Researcher: The target is a formamidopyrimidine-DNA glycosylase catalytic domain-containing protein from Actinomycetes, and the binder is a nanobody.

Target sequence: MAELQSTREILSILERTVGESIQQVQILGINSLKSVSPSPQDLAGSTITNVTASARVVRIDLDRFFATIDLQRTGRLIWRETAEPAQIGHSSLPTVRVLLGSGSAVDFAEPAKTKRISVVLGVS

Starting nanobody: QVQLVESGGGLVQAEGSLRLSCLVSGDGFSSNSMGWYRQAPGKQREFVARILADGTTVYADSVRGRFTISKDNSKKTLYLQMGSLQPEDTAVYYCRLFSLESYWGQGTQVTVSS

Here is the predicted structure of the unmutated complex.
């Protein structure tokens, strides 16, 4: 049984994204996105300027936008040095992928098929 | 308690150089990532550079090739070597330690004259 990531472990992964630009935000969980505007596509090209974490909730600040992602009980972050394309039908698909201009990514993954991670996008 | 004190700011001519220092008191220097941010009058604080605990660095596009972030674990000091300075680099520069509490310095003024 995998142990939950501590808040410090979550933050250490997120810190790798500071200074990187977003190539694409993919929200693959059907009900994960809880906000309407901005869209995930609007975040493309933005630079990540700051990251914070409190308990199981992370915040990613961009130039003009922010993302708040609640990992819920079982969500975890996975750093992908070189992101492989997501394949439809594979059980290892993340709930959220933040793909960076470098080709690296942060995956937000859950073990269950029902995805509970929630994402709120907003304007700073 | 962690405290961060920036120094090394000042007035410099365009194309000049400065080195900023950030002395960290307290625990966590070697085990945490650190960064530099800046804020020009009337603008939002913006990212300049960061260095991870493993030494990996990233720079904002506007400073890449001109600025170098580094640290000295024995002196608990973070550095920003700034070269080829331009008037648009004028700002208050802030040192940051990435931890759950997020620690910031009070800032040091850099002014680049033409």
């Amino acid at each position: 049984m995998a142990e939950l990531q501590s808040t410090r472990e979550i933050l250490s992964i997120l810190e790798r994204t500071v200074g990187e630009s977003i190539q694409q935000v993919q929200i693959l969980g059907i009900n994960s996105l809880k906000s309407v505007s901005p869209s995930p596509q609007d975040l493309a090209g933005s630079t990540i300027t700051n990251v914070t974490a409190s308990a199981r909730v992370v915040r990613i600040d961009l130039d003009r936008f922010f993302a708040t992602i609640d990992l819920q009980r079982t969500g975890r972050l996975i750093w992908r040095e070189t992101a492989e394309p997501a394949q439809i039908g594979h059980s290892s698909l993340p709930t959220v992928r933040v793909l960076l201009g470098s080709g690296s990514a942060v995956d937000f993954a859950e073990p269950a098929k029902t995805k509970r991670i929630s994402v709120v996008l907003g304007v700073s | 308690q962690v405290q961060l004190v920036e120094s090394g700011g000042g007035l410099v001519q365009a194309e000049g150089s400065l080195r900023l220092s950030c002395l960290v008191s307290g625990d966590g220097f070697s085990s945490n990532s650190m960064g530099w941010y800046r804020q020009a009058p009337g603008k939002q604080r913006e990212f300049v550079a960061r260095i991870l605990a493993d030494g990996t660095t990233v720079y904002a596009d506007s400073v890449r090739g001109r600025f170098t972030i580094s640290k000295d674990n024995s002196k608990k000091t973070l550095y920003l070597q700034m070269g080829s300075l331009q008037p648009e680099d004028t700002a208050v520069y802030y040192c940051r330690l990435f931890s759950l509490e997020s620690y910031w310095g009070q800032g040091t003024q850099v002014t680049v004259s033409s």

How does this design sit?

Modeller: The structures and outcomes are all predictions, with no measured affinity behind them. Numbering runs sequentially along each chain, without an antibody scheme.

The nanobody covers a target helix carrying E15 and R16, the loop at V18, and neighbouring strands. In CDR1, S33 hydrogen-bonds to target E15. In CDR2, R50 hydrogen-bonds to the backbone of target E15 and R16 and rests on V18, L52 lies against E15 and R16, D54 forms a salt bridge with R16, and V58 touches G19.

In CDR3, R96 hydrogen-bonds to target N50, F98 covers E15 and V18, and L100 meets T7. From the framework, Y37 hydrogen-bonds to the backbone of target T49, and F47 lies over V18, G19 and T49. This design is our first template.

Researcher: What happens to affinity when R50N and R96H are introduced into the binder?

Modeller: Predicted affinity falls sharply. The mutant has no reliable docked position. Both replacements are shorter than arginine and may fail to reach the target's helix backbone and N50, but their effects can't be separated.

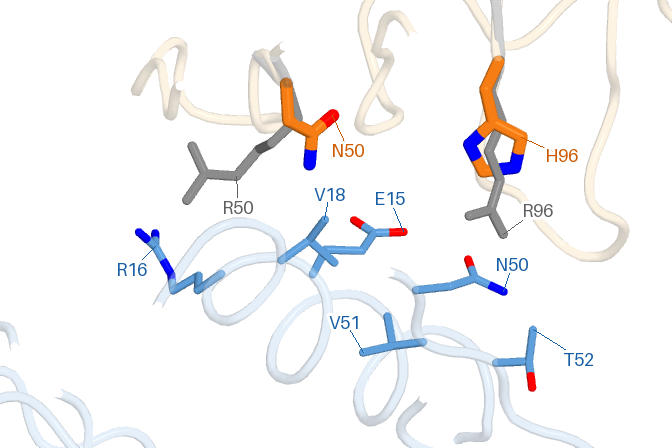
R50N and R96H laid onto the template's pose near target E15, R16, V18 and N50, with old side chains gray, new ones orange and target residues blue. Dashes in these pictures mark polar contacts in a single prediction; the text follows the consensus of the predictions, so the two can differ.

Researcher: Does F98I strengthen or weaken the complex?

Modeller: It weakens it greatly in the prediction, leaving the binding mode uncertain. The flat ring in CDR3 covers target E15 and V18, and a smaller, branched isoleucine probably can't fill the same space.

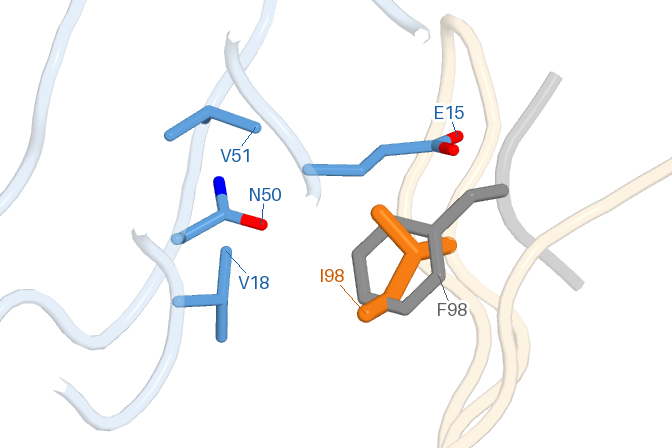
F98I beside target E15, V18, N50 and V51.

Researcher: Is S102A a gain, a loss or neutral?

Modeller: A large predicted loss, with no dependable placement on the target. This CDR3 serine only grazes target T52, so the contacts don't explain why removing its hydroxyl costs so much.

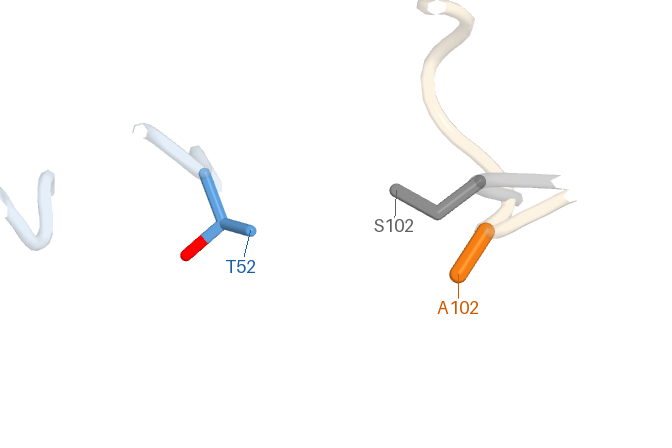
S102A laid onto the template's pose near target T52.

Researcher: Take Y59T with R96F: better binder, worse or equivalent?

Modeller: A much worse binder, as modelled, without a convincing pose. Y59 in CDR2 only brushes target G19, whereas R96 donates a hydrogen bond to target N50 that phenylalanine can't supply. That makes R96F a suspect, though the pairing leaves the cause open.

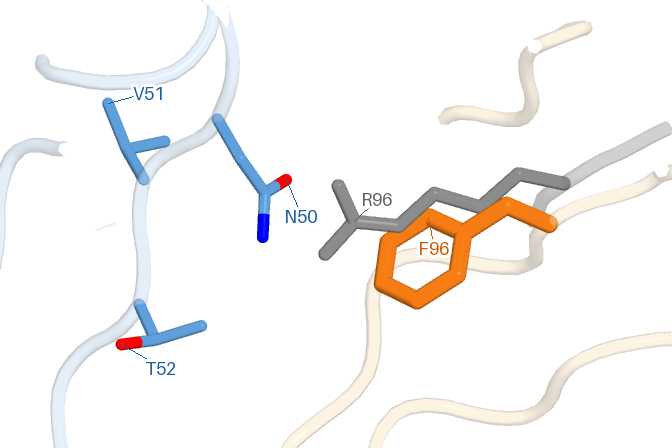
R96F beside target N50, V51 and T52.

Researcher: What does S33N do to affinity?

Modeller: Computed affinity drops steeply, and the docking becomes unreliable. Serine's hydroxyl bonds to target E15. Asparagine can donate hydrogen bonds too, but its larger amide may not suit the spacing.

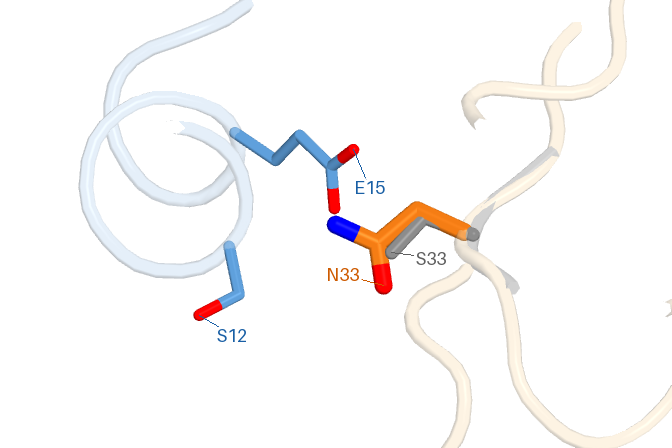
S33N laid onto the template's pose near target S12 and E15.

Researcher: Is the complex stronger or weaker with L52D?

Modeller: Far weaker, by prediction, with no trustworthy arrangement. Leucine lies against target E15 and R16. Aspartate gives up that nonpolar surface and brings a negative charge near E15 and the binder's own D54, which plausibly outweighs any attraction to R16.

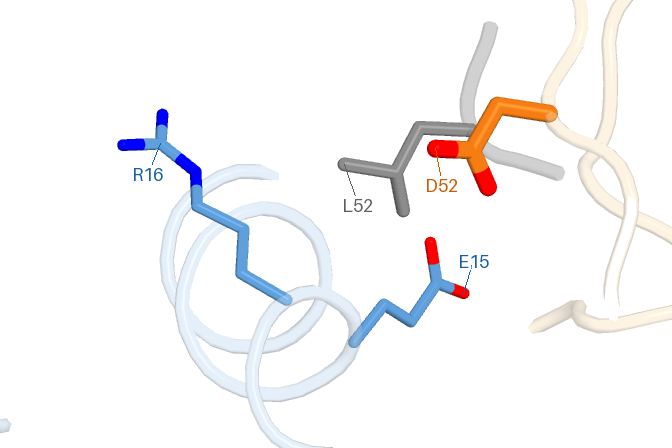
L52D beside target E15 and R16.

Researcher: How would you label R50V?

Modeller: A large computed loss, and the mutant has no well-defined pose. Valine lacks both the reach and the side-chain donors that arginine uses on the backbone of target E15 and R16, which suggests that nonpolar contact alone isn't enough here.

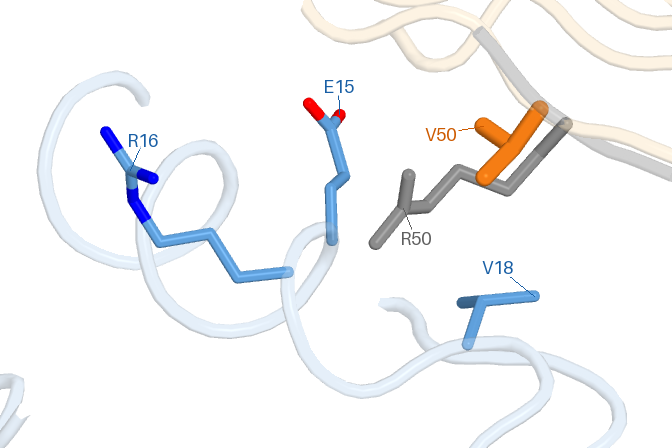
R50V beside target E15, R16 and V18.

Researcher: Does Y59G make a better, worse or equivalent binder?

Modeller: A much better one, according to the prediction, and it becomes the template. The tyrosine's faint touch on target G19 disappears, while binder S33 now also packs against E15. Glycine may let CDR2 settle differently, but the contacts alone don't account for so large a gain.

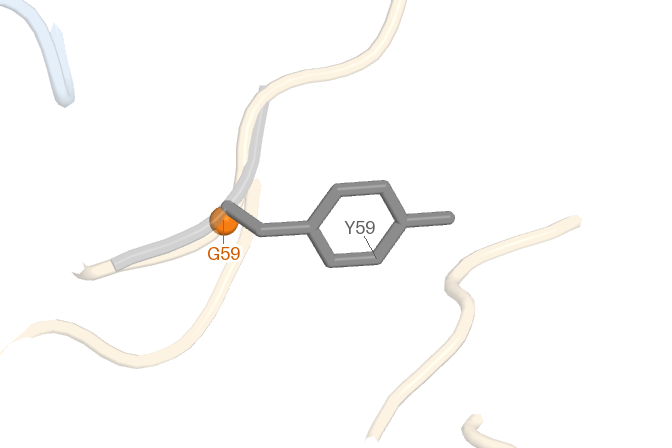
Y59G, with no target residue close enough to be drawn.

Researcher: What happens to affinity with F98P on that template?

Modeller: Expected affinity falls a long way, and no clear docking emerges. Proline removes the aromatic cover over target E15 and V18 and constrains the backbone, so it may also distort CDR3.

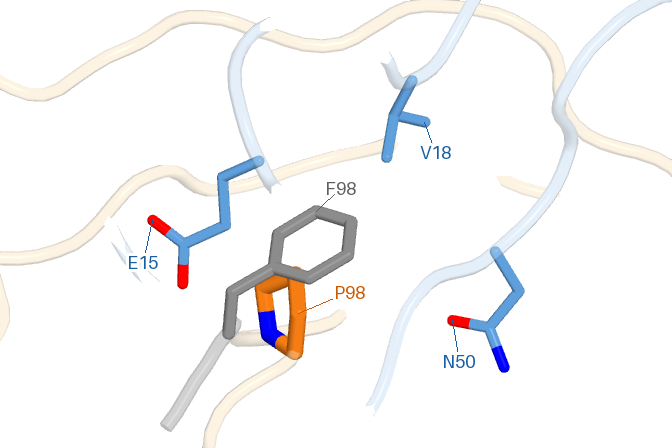
F98P laid onto the template's pose near target E15, V18 and N50.

Researcher: Does S33T strengthen or weaken the complex?

Modeller: It weakens the modelled complex severely, and the pose is in doubt. Serine both bonds to and packs against target E15. Threonine keeps the hydroxyl, so its extra methyl may be awkward in this template, though the contacts don't show why.

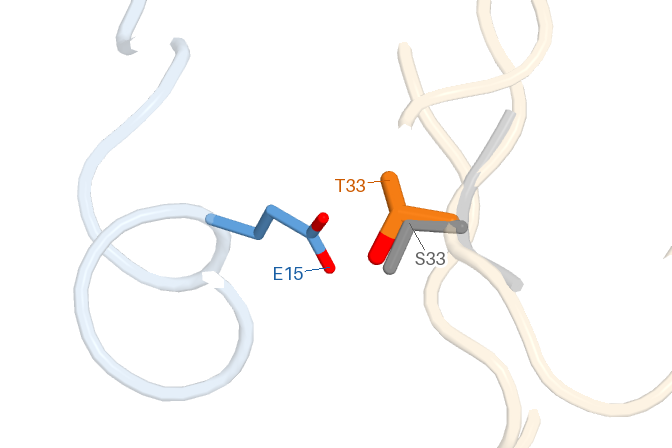
S33T laid onto the template's pose near target E15.

Researcher: Gain, loss or neutral for R96G?

Modeller: A large predicted loss. Glycine drops the hydrogen bond to target N50 and makes no lasting contact. Binder R50 shifts to bond with target N50 and form a salt bridge with E15, giving up the backbone bonds it has in the template to R16 and V18. Binder S33 also stops packing against E15. The new contacts apparently don't compensate, which suggests R96 helps keep the wider network in place.

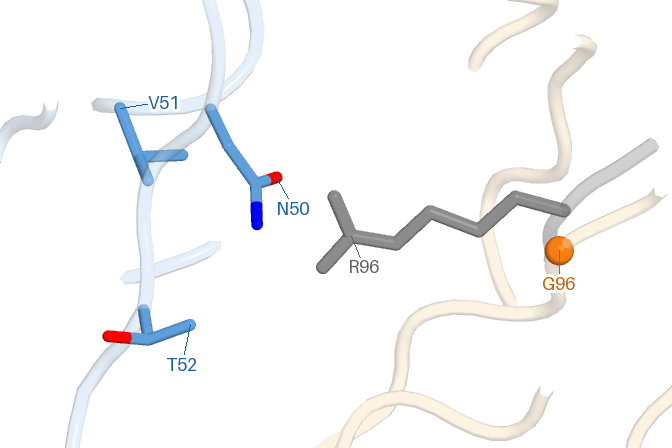
R96G beside target N50, V51 and T52.

Researcher: How do you evaluate V58A together with S102Q?

Modeller: A better binder in the prediction, so both mutations join Y59G in the template. In CDR2, alanine only skims target V18 and G19, where valine rested on G19. In CDR3, the longer glutamine lies against target T52, where the template's serine has no stable contact. Binder F98 loses its contact with V18. Glutamine's reach may help, but neither mutation can be credited alone.

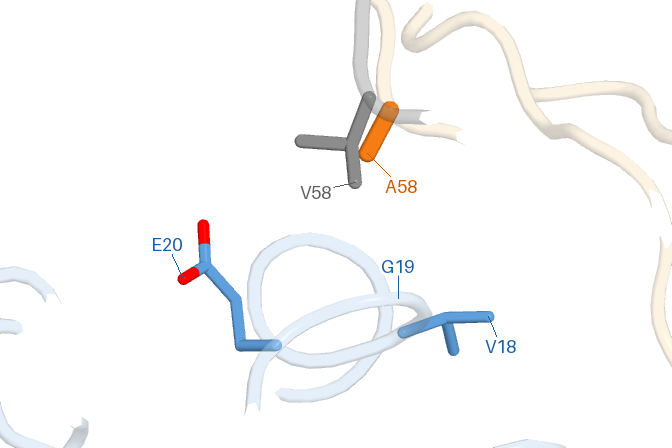
V58A beside target V18, G19 and E20.

Researcher: Where does affinity go with L52V?

Modeller: Predicted affinity falls. Valine still meets target R16 but no longer E15. Leucine's extra length seems to be what lets it span both.

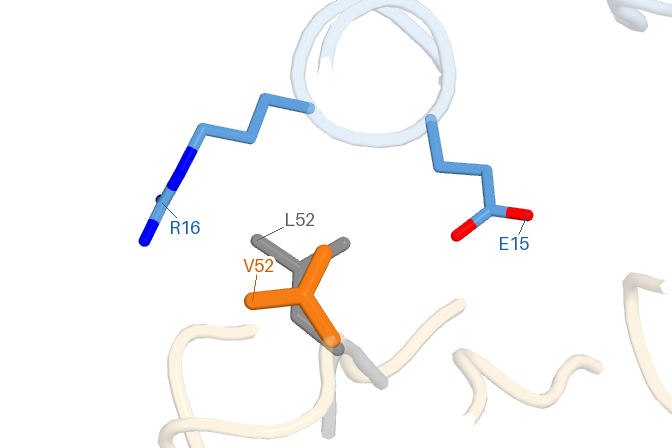
L52V beside target E15 and R16.

Researcher: Does N32S strengthen the complex or weaken it?

Modeller: It does neither to any clear degree in the prediction, so the template keeps N32. The shorter serine loses a hydrogen bond from CDR1 to target R8, while binder F98 regains contact with V18. The two may offset each other, or the bond may matter little.

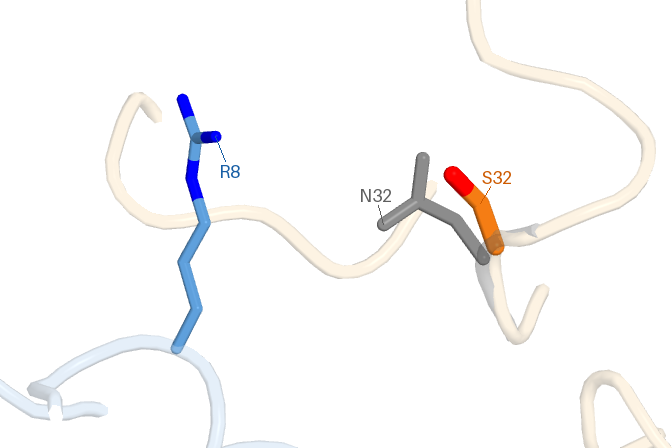
N32S beside target R8.

Researcher: Which label fits F98L?

Modeller: A computed loss. The template's ring lies against target E15, whereas leucine hardly reaches it. Taken with isoleucine and proline, this suggests the site wants a broad ring, and being hydrophobic isn't sufficient.

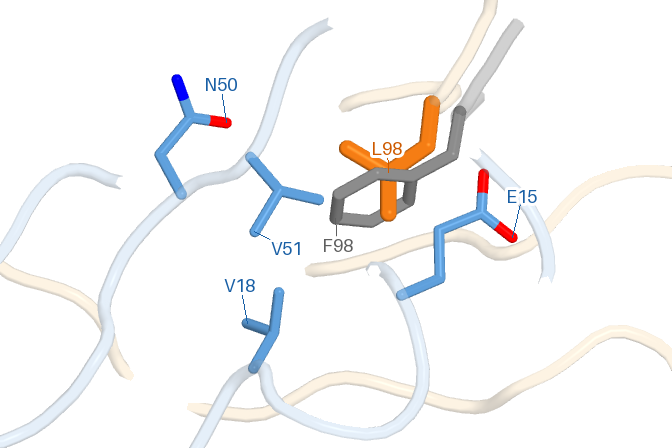
F98L beside target E15, V18, N50 and V51.

Researcher: Is S33Y better, worse or equivalent as a binder?

Modeller: Predicted to be far worse, with no credible pose. Tyrosine has a hydroxyl, but at the end of a bulky ring that probably can't fit where serine nestles against target E15.

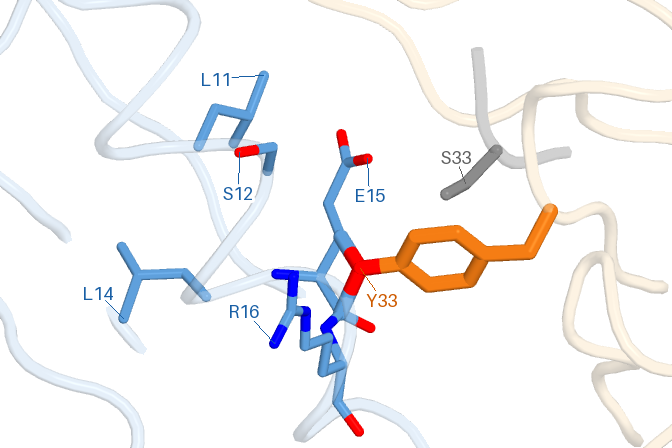
S33Y beside target L11, S12, L14, E15 and R16.

Researcher: What happens to affinity with S33T, now that the template includes V58A and S102Q?

Modeller: Predicted affinity rises, and the mutant becomes the template. Threonine keeps both the hydrogen bond and the packing with target E15, and binder F98 again contacts V18. The same mutation fared very badly before V58A and S102Q, so its value appears to depend on the rest of the binder. The contacts don't reveal how.

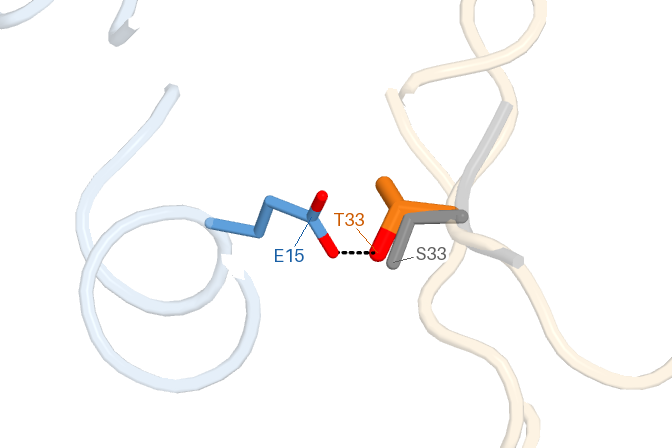
S33T beside target E15.

Researcher: Which design is best overall?

Modeller: That one, carrying S33T, V58A, Y59G and S102Q. Its interface is confidently modelled, and it is predicted to bind far better than the starting design.

Final nanobody: QVQLVESGGGLVQAEGSLRLSCLVSGDGFSSNTMGWYRQAPGKQREFVARILADGTTAGADSVRGRFTISKDNSKKTLYLQMGSLQPEDTAVYYCRLFSLEQYWGQGTQVTVSS

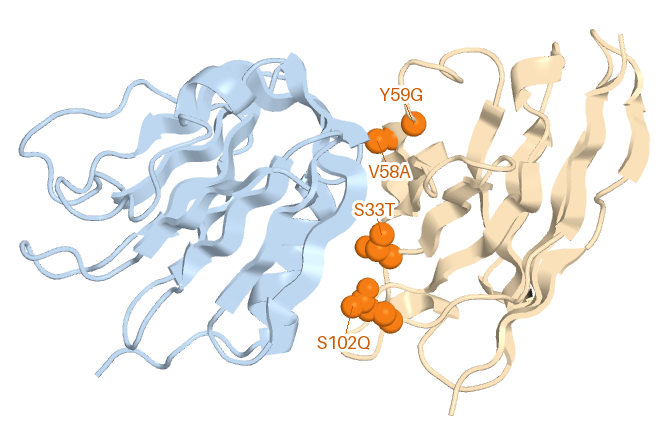
The whole final complex, with the target pale blue, the binder pale orange and side chains that differ from the start as orange spheres.

Researcher: What does this target want from a binder?

Modeller: The predictions favor close coverage of target E15, R16 and V18. That means a small hydroxyl side chain at binder position 33, leucine spanning E15 and R16 at 52, and phenylalanine over E15 and V18 at 98. They also favor two arginines, with binder R50 reaching the backbone of target R16 and V18, and R96 reaching target N50.

Binder Y37, F47, D54 and L100 complete the interface, though no mutant tests them, and N32's bond to target R8 looks dispensable. At the edges, the predictions favor glycine at 59, and alanine at 58 paired with glutamine at 102.

They disfavor replacing either arginine, losing the ring at 98, putting a shorter or acidic side chain at 52, and using an amide or a bulky ring at 33. Alanine at 102 also fares badly in the starting design. The choice between serine and threonine at 33 depends on the template, with threonine favored once V58A and S102Q are present.